# Mutations in a minibinder directed at a DUF5688 family protein

A phenylalanine on a loop was the most distinctive residue of the site studied on this target, a DUF5688 family protein from Bacillota. The site also took in a methionine-rich helical patch and a set of strands, and the binder was a helical miniprotein of 86 residues. All structures and binding effects described here came from computation rather than measurement.

Target sequence: MRIDEYIVPENVIPIIRNKQVLEGMPENTPFVKKEDLVVLFRIEIPSVTEDQISLIQVTDEIMESWGMSVQDIYEKSLKNMQERDYIKIYTMDSVISSMMFGTEEQEVSENVLEQIENPFLVVTSKNHINGAVGILDTDKLREISEMIGDDLYILPSSIHECATRFAA

Starting binder sequence: GPMKALIALLKQIAAELKDDDVDENAIIESLLDELEDLAKLVEKYEKEGDKKQLQKAKKAFVKVAKDIIERLFMKQIKKEIDEALN

Backbone model:
Amino acid sequence: MRIDEYIVPENVIPIIRNKQVLEGMPENTPFVKKEDLVVLFRIEIPSVTEDQISLIQVTDEIMESWGMSVQDIYEKSLKNMQERDYIKIYTMDSVISSMMFGTEEQEVSENVLEQIENPFLVVTSKNHINGAVGILDTDKLREISEMIGDDLYILPSSIHECATRFAA
Amino acid sequence: GPMKALIALLKQIAAELKDDDVDENAIIESLLDELEDLAKLVEKYEKEGDKKQLQKAKKAFVKVAKDIIERLFMKQIKKEIDEALN
Repeated sequence: MRIDEYIVPENVIPIIRNKQVLEGMPENTPFVKKEDLVVLFRIEIPSVTEDQISLIQVTDEIMESWGMSVQDIYEKSLKNMQERDYIKIYTMDSVISSMMFGTEEQEVSENVLEQIENPFLVVTSKNHINGAVGILDTDKLREISEMIGDDLYILPSSIHECATRFAA
Repeated sequence: GPMKALIALLKQIAAELKDDDVDENAIIESLLDELEDLAKLVEKYEKEGDKKQLQKAKKAFVKVAKDIIERLFMKQIKKEIDEALN
């Protein structure tokens, strides 16, 4: 496996953690602070097996080797999410049905929303891993808010296992 | 199974988010009881091979589970707002 070919800005994805995680991280860890949360940056490395994704923490040294600031990495990571269609928004009904009975999840669209009396939605990723970063996709969230005609209340996926309704 | 696991999880979250809104707490408990009954109906109709009643039971299960999740979601929002004001 040639890992170094994947150490490029195009493979950087953001992750979100509670800001207290920084206390246990090396000093050379770039981050962006968002209120009580921090955005960290991971390089996704394809695994030989389909059930594994290897992640490499972006460090100051990696960032400097690319000639990029923290803001540059942040913006690149968000662009990478959008280009990969990384964030998916499903109806809560279809997520529950899929988890319980194996049915297909139903992605939100104007047509789908017209058929729902009380829209309640799940913001996640395609594979339900790292889906809490969906709160950073403001363009997609704005599109949904406009389709509904109302503001959104969004709870990010949390480490605390409130079985957070937005991520697997 | 997955339905039993979901019910257990929702009961845990409901207990953690129980507050001074006695009426809402009681509604959530009643919905959890209904969810358990619906899980039993899904299992029953699966065994009997009654496809029409099975689909109705599954749909009802999803609807009640969604209702519980939405109510717990709103309790979590209220808790976070209250904490921000303190």

In the starting model, binder helix 3 crossed the site. Its K58, F61, V62 and A65 met the target's helical patch around I96, M100 and F101, joined by P2, M3 and L6 from helix 1. Binder K66, I69, E70 and F73 lay against the loop phenylalanine, F120, while F73, Q76 and I77 reached the target's strands. Each round was compared with the parent sequence, meaning the best design up to that point. All residues mentioned with numbers above 86 belong to the target, and the others to the binder.

Round 1. With I69→Y/F73→G, the complex was predicted to form far less readily, and the parent sequence was retained. I69 had rested on target I96 and F120, and F73 had spanned F120, Y153, L155 and R165. The variant could not be placed reliably on the target. Glycine removes an aromatic ring and tends to destabilize helices, while tyrosine may have crowded position 69, but the two effects were not separated.

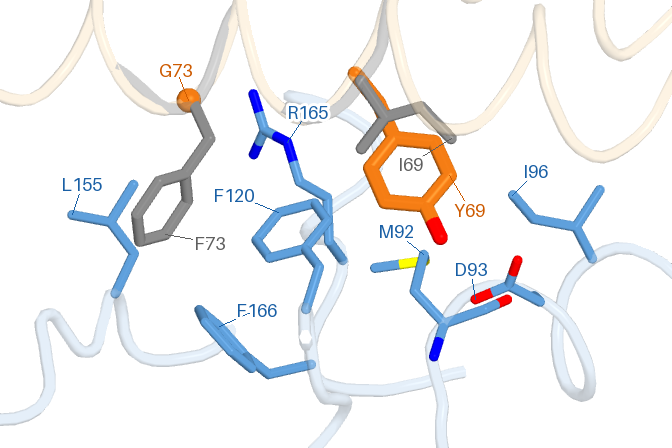
I69→Y/F73→G laid onto the parent's pose near target I96, F120, L155 and R165, with old side chains gray, new ones orange and target residues blue. Here and below, any dashes link polar atoms that lie close in one sampled model; some don't hold up in repeat predictions, and the text doesn't count them.

Round 2. In the computational screen, I69→V/I77→N was predicted to weaken binding greatly and was discarded. No dependable binding arrangement emerged. Valine shortened the side chain that had met target I96 and F120, and asparagine put a polar amide where I77 had covered Y153 and L155. Lost hydrophobic packing at either position could have been responsible.

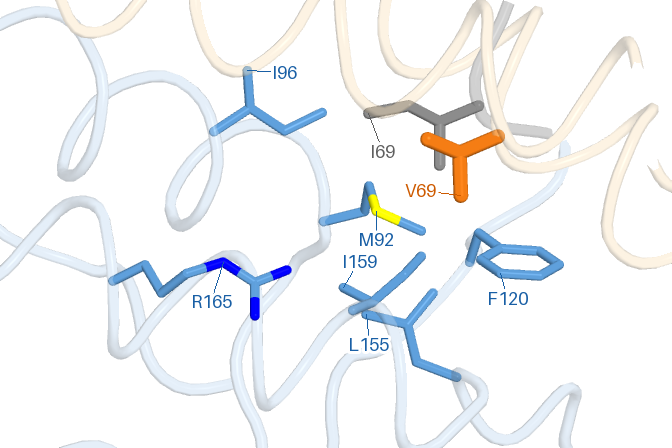
I69→V, shown with target residues including M92, I96 and F120.

Round 3. For K66→T, the predicted binding outlook was positive, and the mutation entered the parent sequence. K66 had lain against target D93 and F120 and formed a salt bridge with D93, whereas T66 touched M92. A compact side chain beside the methionine apparently suited this spot better than a flexible lysine, even at the cost of a charge pair.

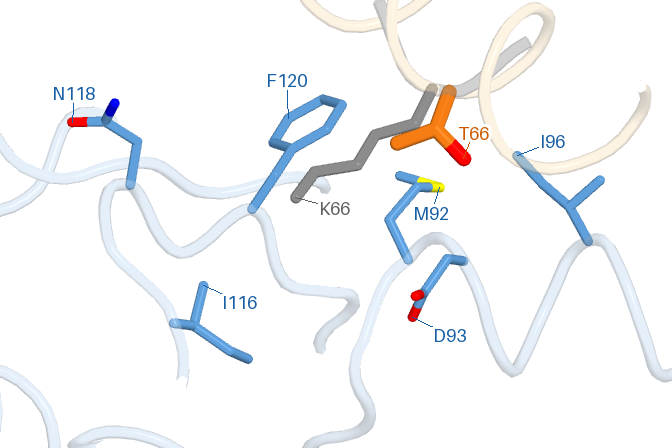
K66→T, shown with target residues including M92, D93 and F120.

Round 4. Following I69→K, computed affinity fell sharply relative to the parent sequence, which was kept. Isoleucine had contacted target I96 and F120. Lysine kept F120, gave up I96, and gained M92, a salt bridge with D93 and a hydrogen bond to the N118 backbone. These added interactions did not explain the decline, although the cost of partly burying a charge may have contributed.

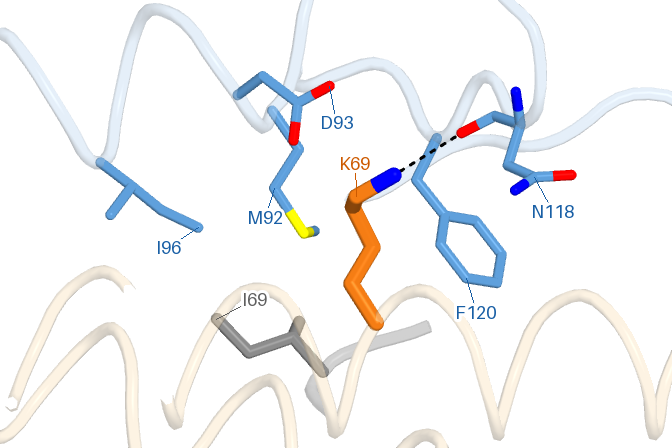
I69→K, shown with target M92, D93, I96, N118 and F120.

Round 5. When I69→K/I81→K was introduced, binding was predicted to improve, and both mutations were carried forward. I81 had made no consistent target contact, but K81 lay against Y153 and hydrogen-bonded to it. K69 now kept both of isoleucine's partners, I96 and F120, and added M92, presumably through its hydrocarbon stem. Only I81→K distinguished this variant from that of round 4, so it accounted for the reversal, perhaps by securing the end of helix 3. Whether K69 itself helped in this setting remained unknown.

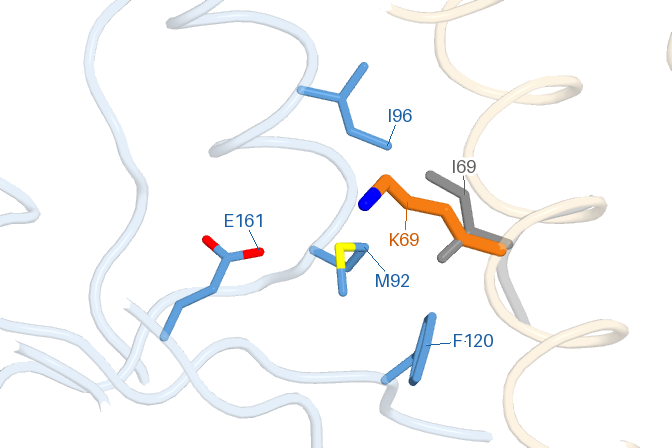
The I69→K mutation of the pair, shown with target M92, I96, F120 and E161.

Round 6. With E70→A, the complex was expected to form about as readily as before, and the parent sequence stood. In that parent, E70 touched target F120 and R165 and formed a salt bridge with the arginine. Alanine still touched F120 and hydrogen-bonded to R165 through its backbone, while binder M74 lost contact with R165. The salt bridge therefore appeared dispensable.

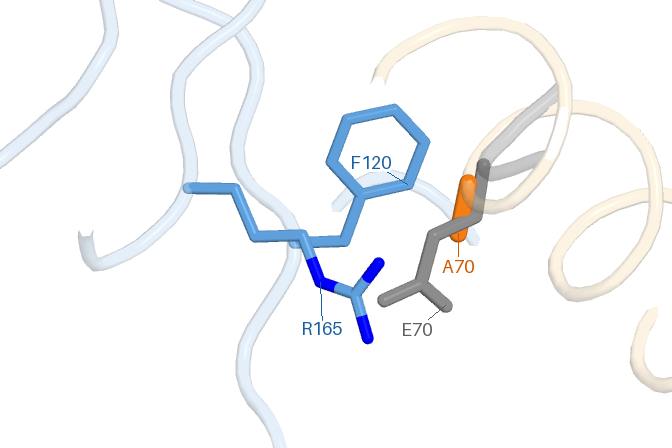
E70→A, shown with target F120 and R165.

Round 7. E80→T was predicted to weaken binding severely and was not kept. E80 had only grazed target L155; threonine brushed Y153 and A168, and the binder sat differently on the target. Such marginal contacts did not account for so large a loss. Threonine's modest helix propensity was one possible factor.

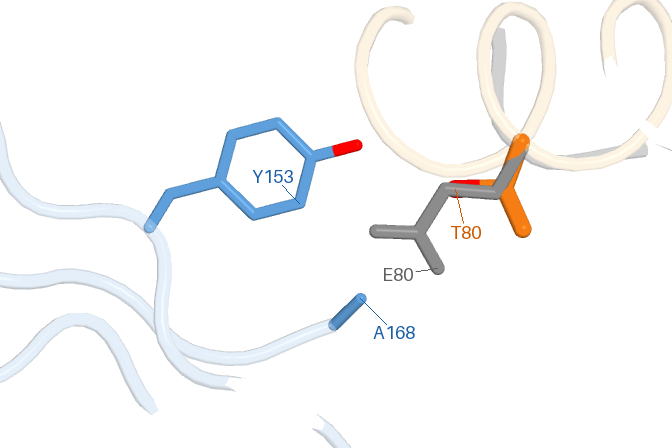
E80→T near target Y153 and A168, with the parent binder laid onto the new pose.

Round 8. For E70→D, the modelled binding outlook was negative, and glutamate stayed. The binder adopted another pose, in which D70 hydrogen-bonded to target N118 in place of the contacts with F120 and R165. Because alanine had been tolerated, the missing salt bridge was an unlikely sole cause. Aspartate holds its charge closer to the backbone and favors helices less, either of which may have mattered beside F120.

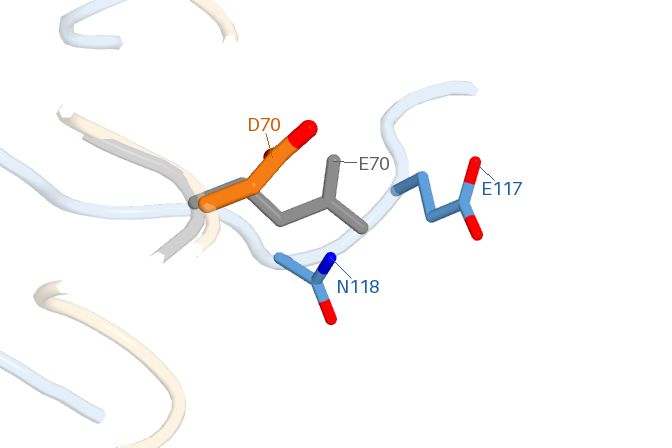
E70→D near target E117 and N118, with the parent binder laid onto the new pose.

Round 9. After F61→K, predicted affinity dropped far below that of the parent sequence, and the mutation was rejected. F61 had nestled against target M100 and F101, and the variant yielded no trustworthy pose. This single mutation suggested that the methionine and phenylalanine needed a nonpolar partner, which a charged lysine could not supply.

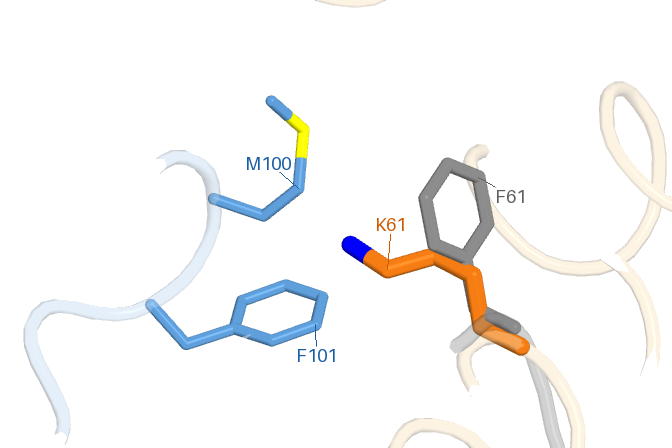
F61→K laid onto the parent's pose beside target M100 and F101.

Round 10. When V42→I/M74→E was introduced, binding was predicted to become much weaker, and neither mutation was kept. V42, on helix 2, had made glancing contact with target F101; in the altered pose, I42 met M100. M74 had leaned on target R165, but E74 found no lasting partner, despite carrying the charge opposite to arginine. The loss could not be assigned to either mutation alone.

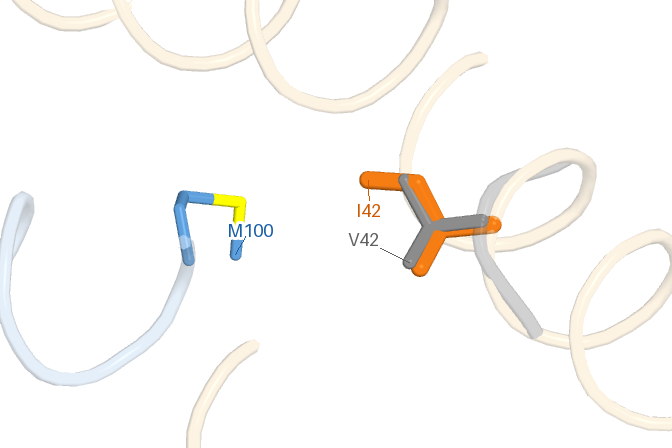
V42→I beside target M100, with the parent binder laid onto the new pose.

Round 11. With L6→F/V62→R, the complex was computed to form much less readily, leaving the parent sequence unchanged. The binder shifted, and position 6 moved from target M100 to M92, I96 and M99. V62 had fitted among D93, I96, S97 and F101, of which arginine retained only I96 and F101. A long, charged residue plausibly fitted that space poorly, though this round alone could not apportion the effect.

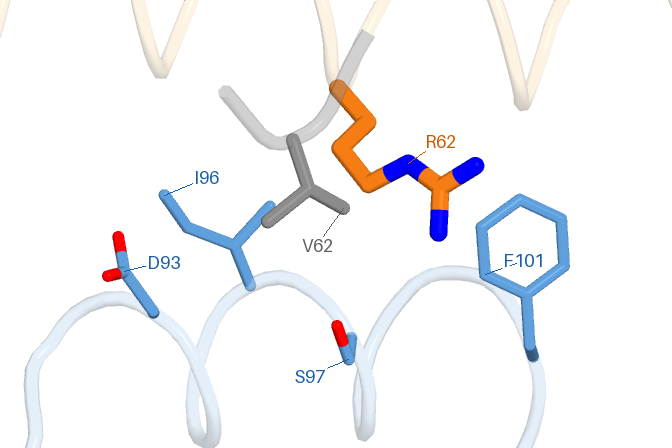
V62→R, shown with target D93, I96, S97 and F101.

Round 12. In the screen, E70→L was predicted to leave binding essentially unchanged and was not adopted. Leucine preserved the packing against target F120 and R165 without the salt bridge. Together with the alanine result, this indicated that position 70 did not require a charge.

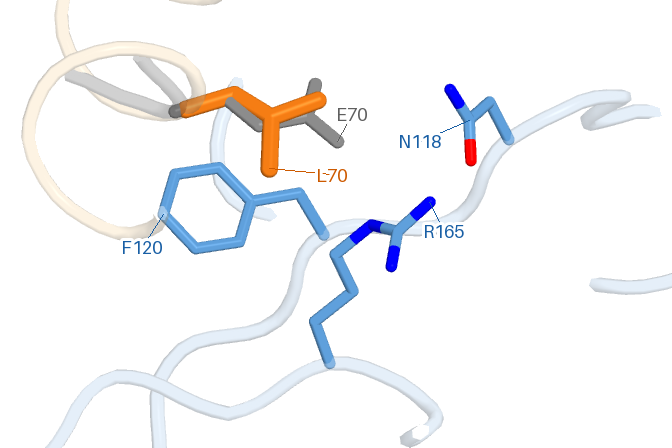
E70→L, shown with target N118, F120 and R165.

Round 13. For Q76→R/E80→I, the predicted outlook was favorable, and both mutations joined the parent sequence. R76 kept glutamine's contact with target L155 and added a hydrogen bond to the P156 backbone. I80 settled against L155, which glutamate had scarcely reached. Arginine's long reach and isoleucine's nonpolar surface both seemed suited to this strand, but neither was tested alone. Since isoleucine is also β-branched, branching alone was unlikely to explain the threonine result in round 7.

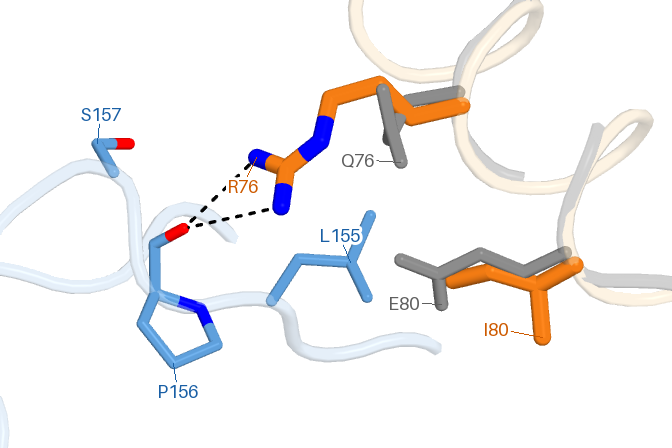
Q76→R/E80→I, shown with target L155, P156 and S157.

Round 14. Following L6→F, computed affinity was roughly maintained, and the parent sequence kept its leucine. The ring added target I96 and M99 to the existing M100 contact, but binder P2 lost M100 and binder K69 lost I96, so gains and losses may have cancelled. This tolerance pointed to V62→R as the likelier cause of the decline in round 11, although the parent had since changed.

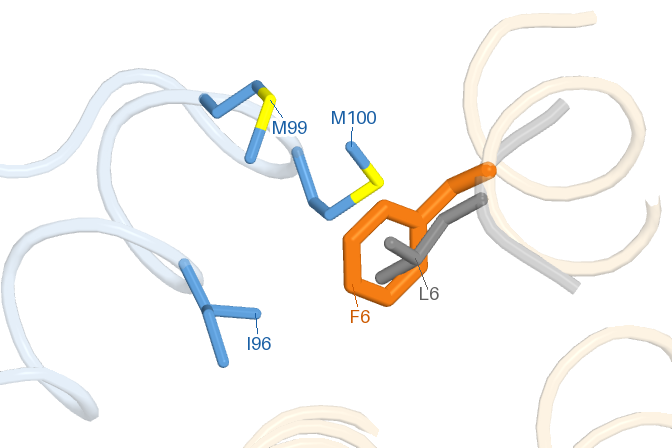
L6→F, shown with target I96, M99 and M100.

Round 15. When T66→F was introduced, binding was predicted to weaken drastically, and threonine was retained. T66 had sat against target M92, whereas the variant could not be positioned with confidence. A rigid aromatic ring was probably too bulky here, consistent with a position that accommodated flexible lysine but favored the smaller threonine.

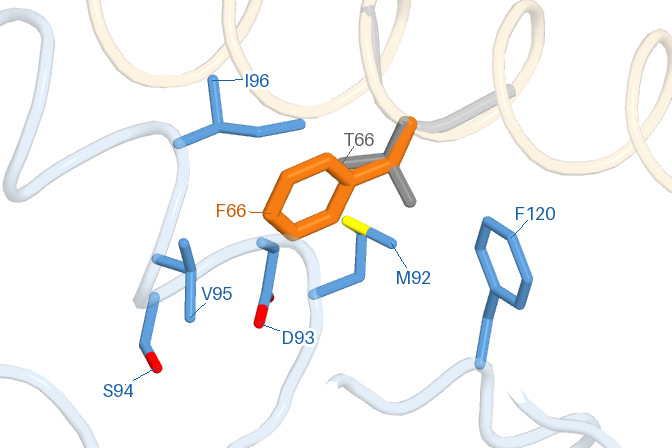
T66→F laid onto the parent's pose near target M92, D93, I96 and F120.

Round 16. With K69→L/E70→V, the complex was predicted to form far less readily, and the pair was discarded. L69 touched target M92 and I96 as lysine had, and V70 kept F120 and R165 without the salt bridge. Elsewhere, binder M3 lost M100, and binder M74 lost Y153 and R165. The local contacts explained little, since the salt bridge had twice proved expendable. The wider losses suggested a subtle change in seating, attributable to either mutation or both.

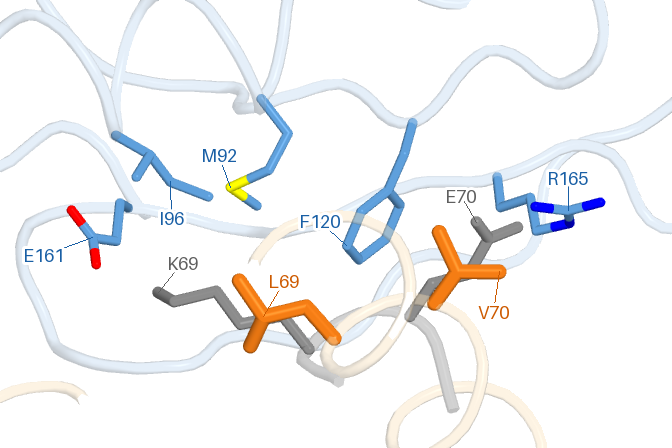
K69→L/E70→V, shown with target M92, I96, F120, E161 and R165.

The best design overall was that of round 13, carrying K66→T/I69→K/Q76→R/E80→I/I81→K. It was predicted to bind far better than the starting design, and its interface was modelled with confidence.

Final binder sequence: GPMKALIALLKQIAAELKDDDVDENAIIESLLDELEDLAKLVEKYEKEGDKKQLQKAKKAFVKVATDIKERLFMKRIKKIKDEALN

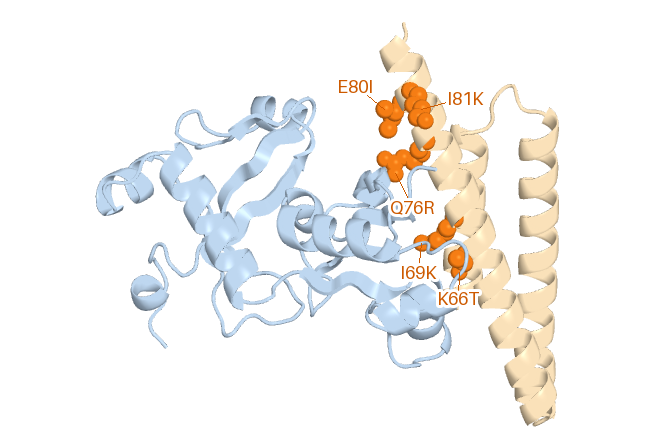
The final complex, with the target pale blue, the binder pale orange and side chains that differ from the start as orange spheres.

At the target's helical patch, the predictions favored nonpolar cover: binder F61 against M100 and F101, and compact V62 and A65 against I96, supported by helix 1, where position 6 accepted leucine or phenylalanine. Designs with a long, charged residue at 61 or 62 fared poorly. Beside target M92, position 66 favored a small side chain such as threonine and disfavored phenylalanine.

Around target F120, binder F73 made the broadest contacts, linking the loop to the strands, although it was never mutated alone. Position 70 accepted glutamate, alanine or leucine, but aspartate was disfavored. Position 69 depended on context: lysine was favored only together with K81, and the pairs containing tyrosine, valine or leucine all lost ground.

Along the strands, the predictions favored hydrophobic residues at binder positions 74, 77 and 80 over target Y153 and L155, flanked by long hydrogen-bond donors, R76 for the P156 backbone and K81 for Y153. They argued against polar replacements within that hydrophobic group, directly for threonine at 80 and only through paired mutations at 74 and 77. They also gave little reason to pursue salt bridges with target D93 or R165 at the expense of fit.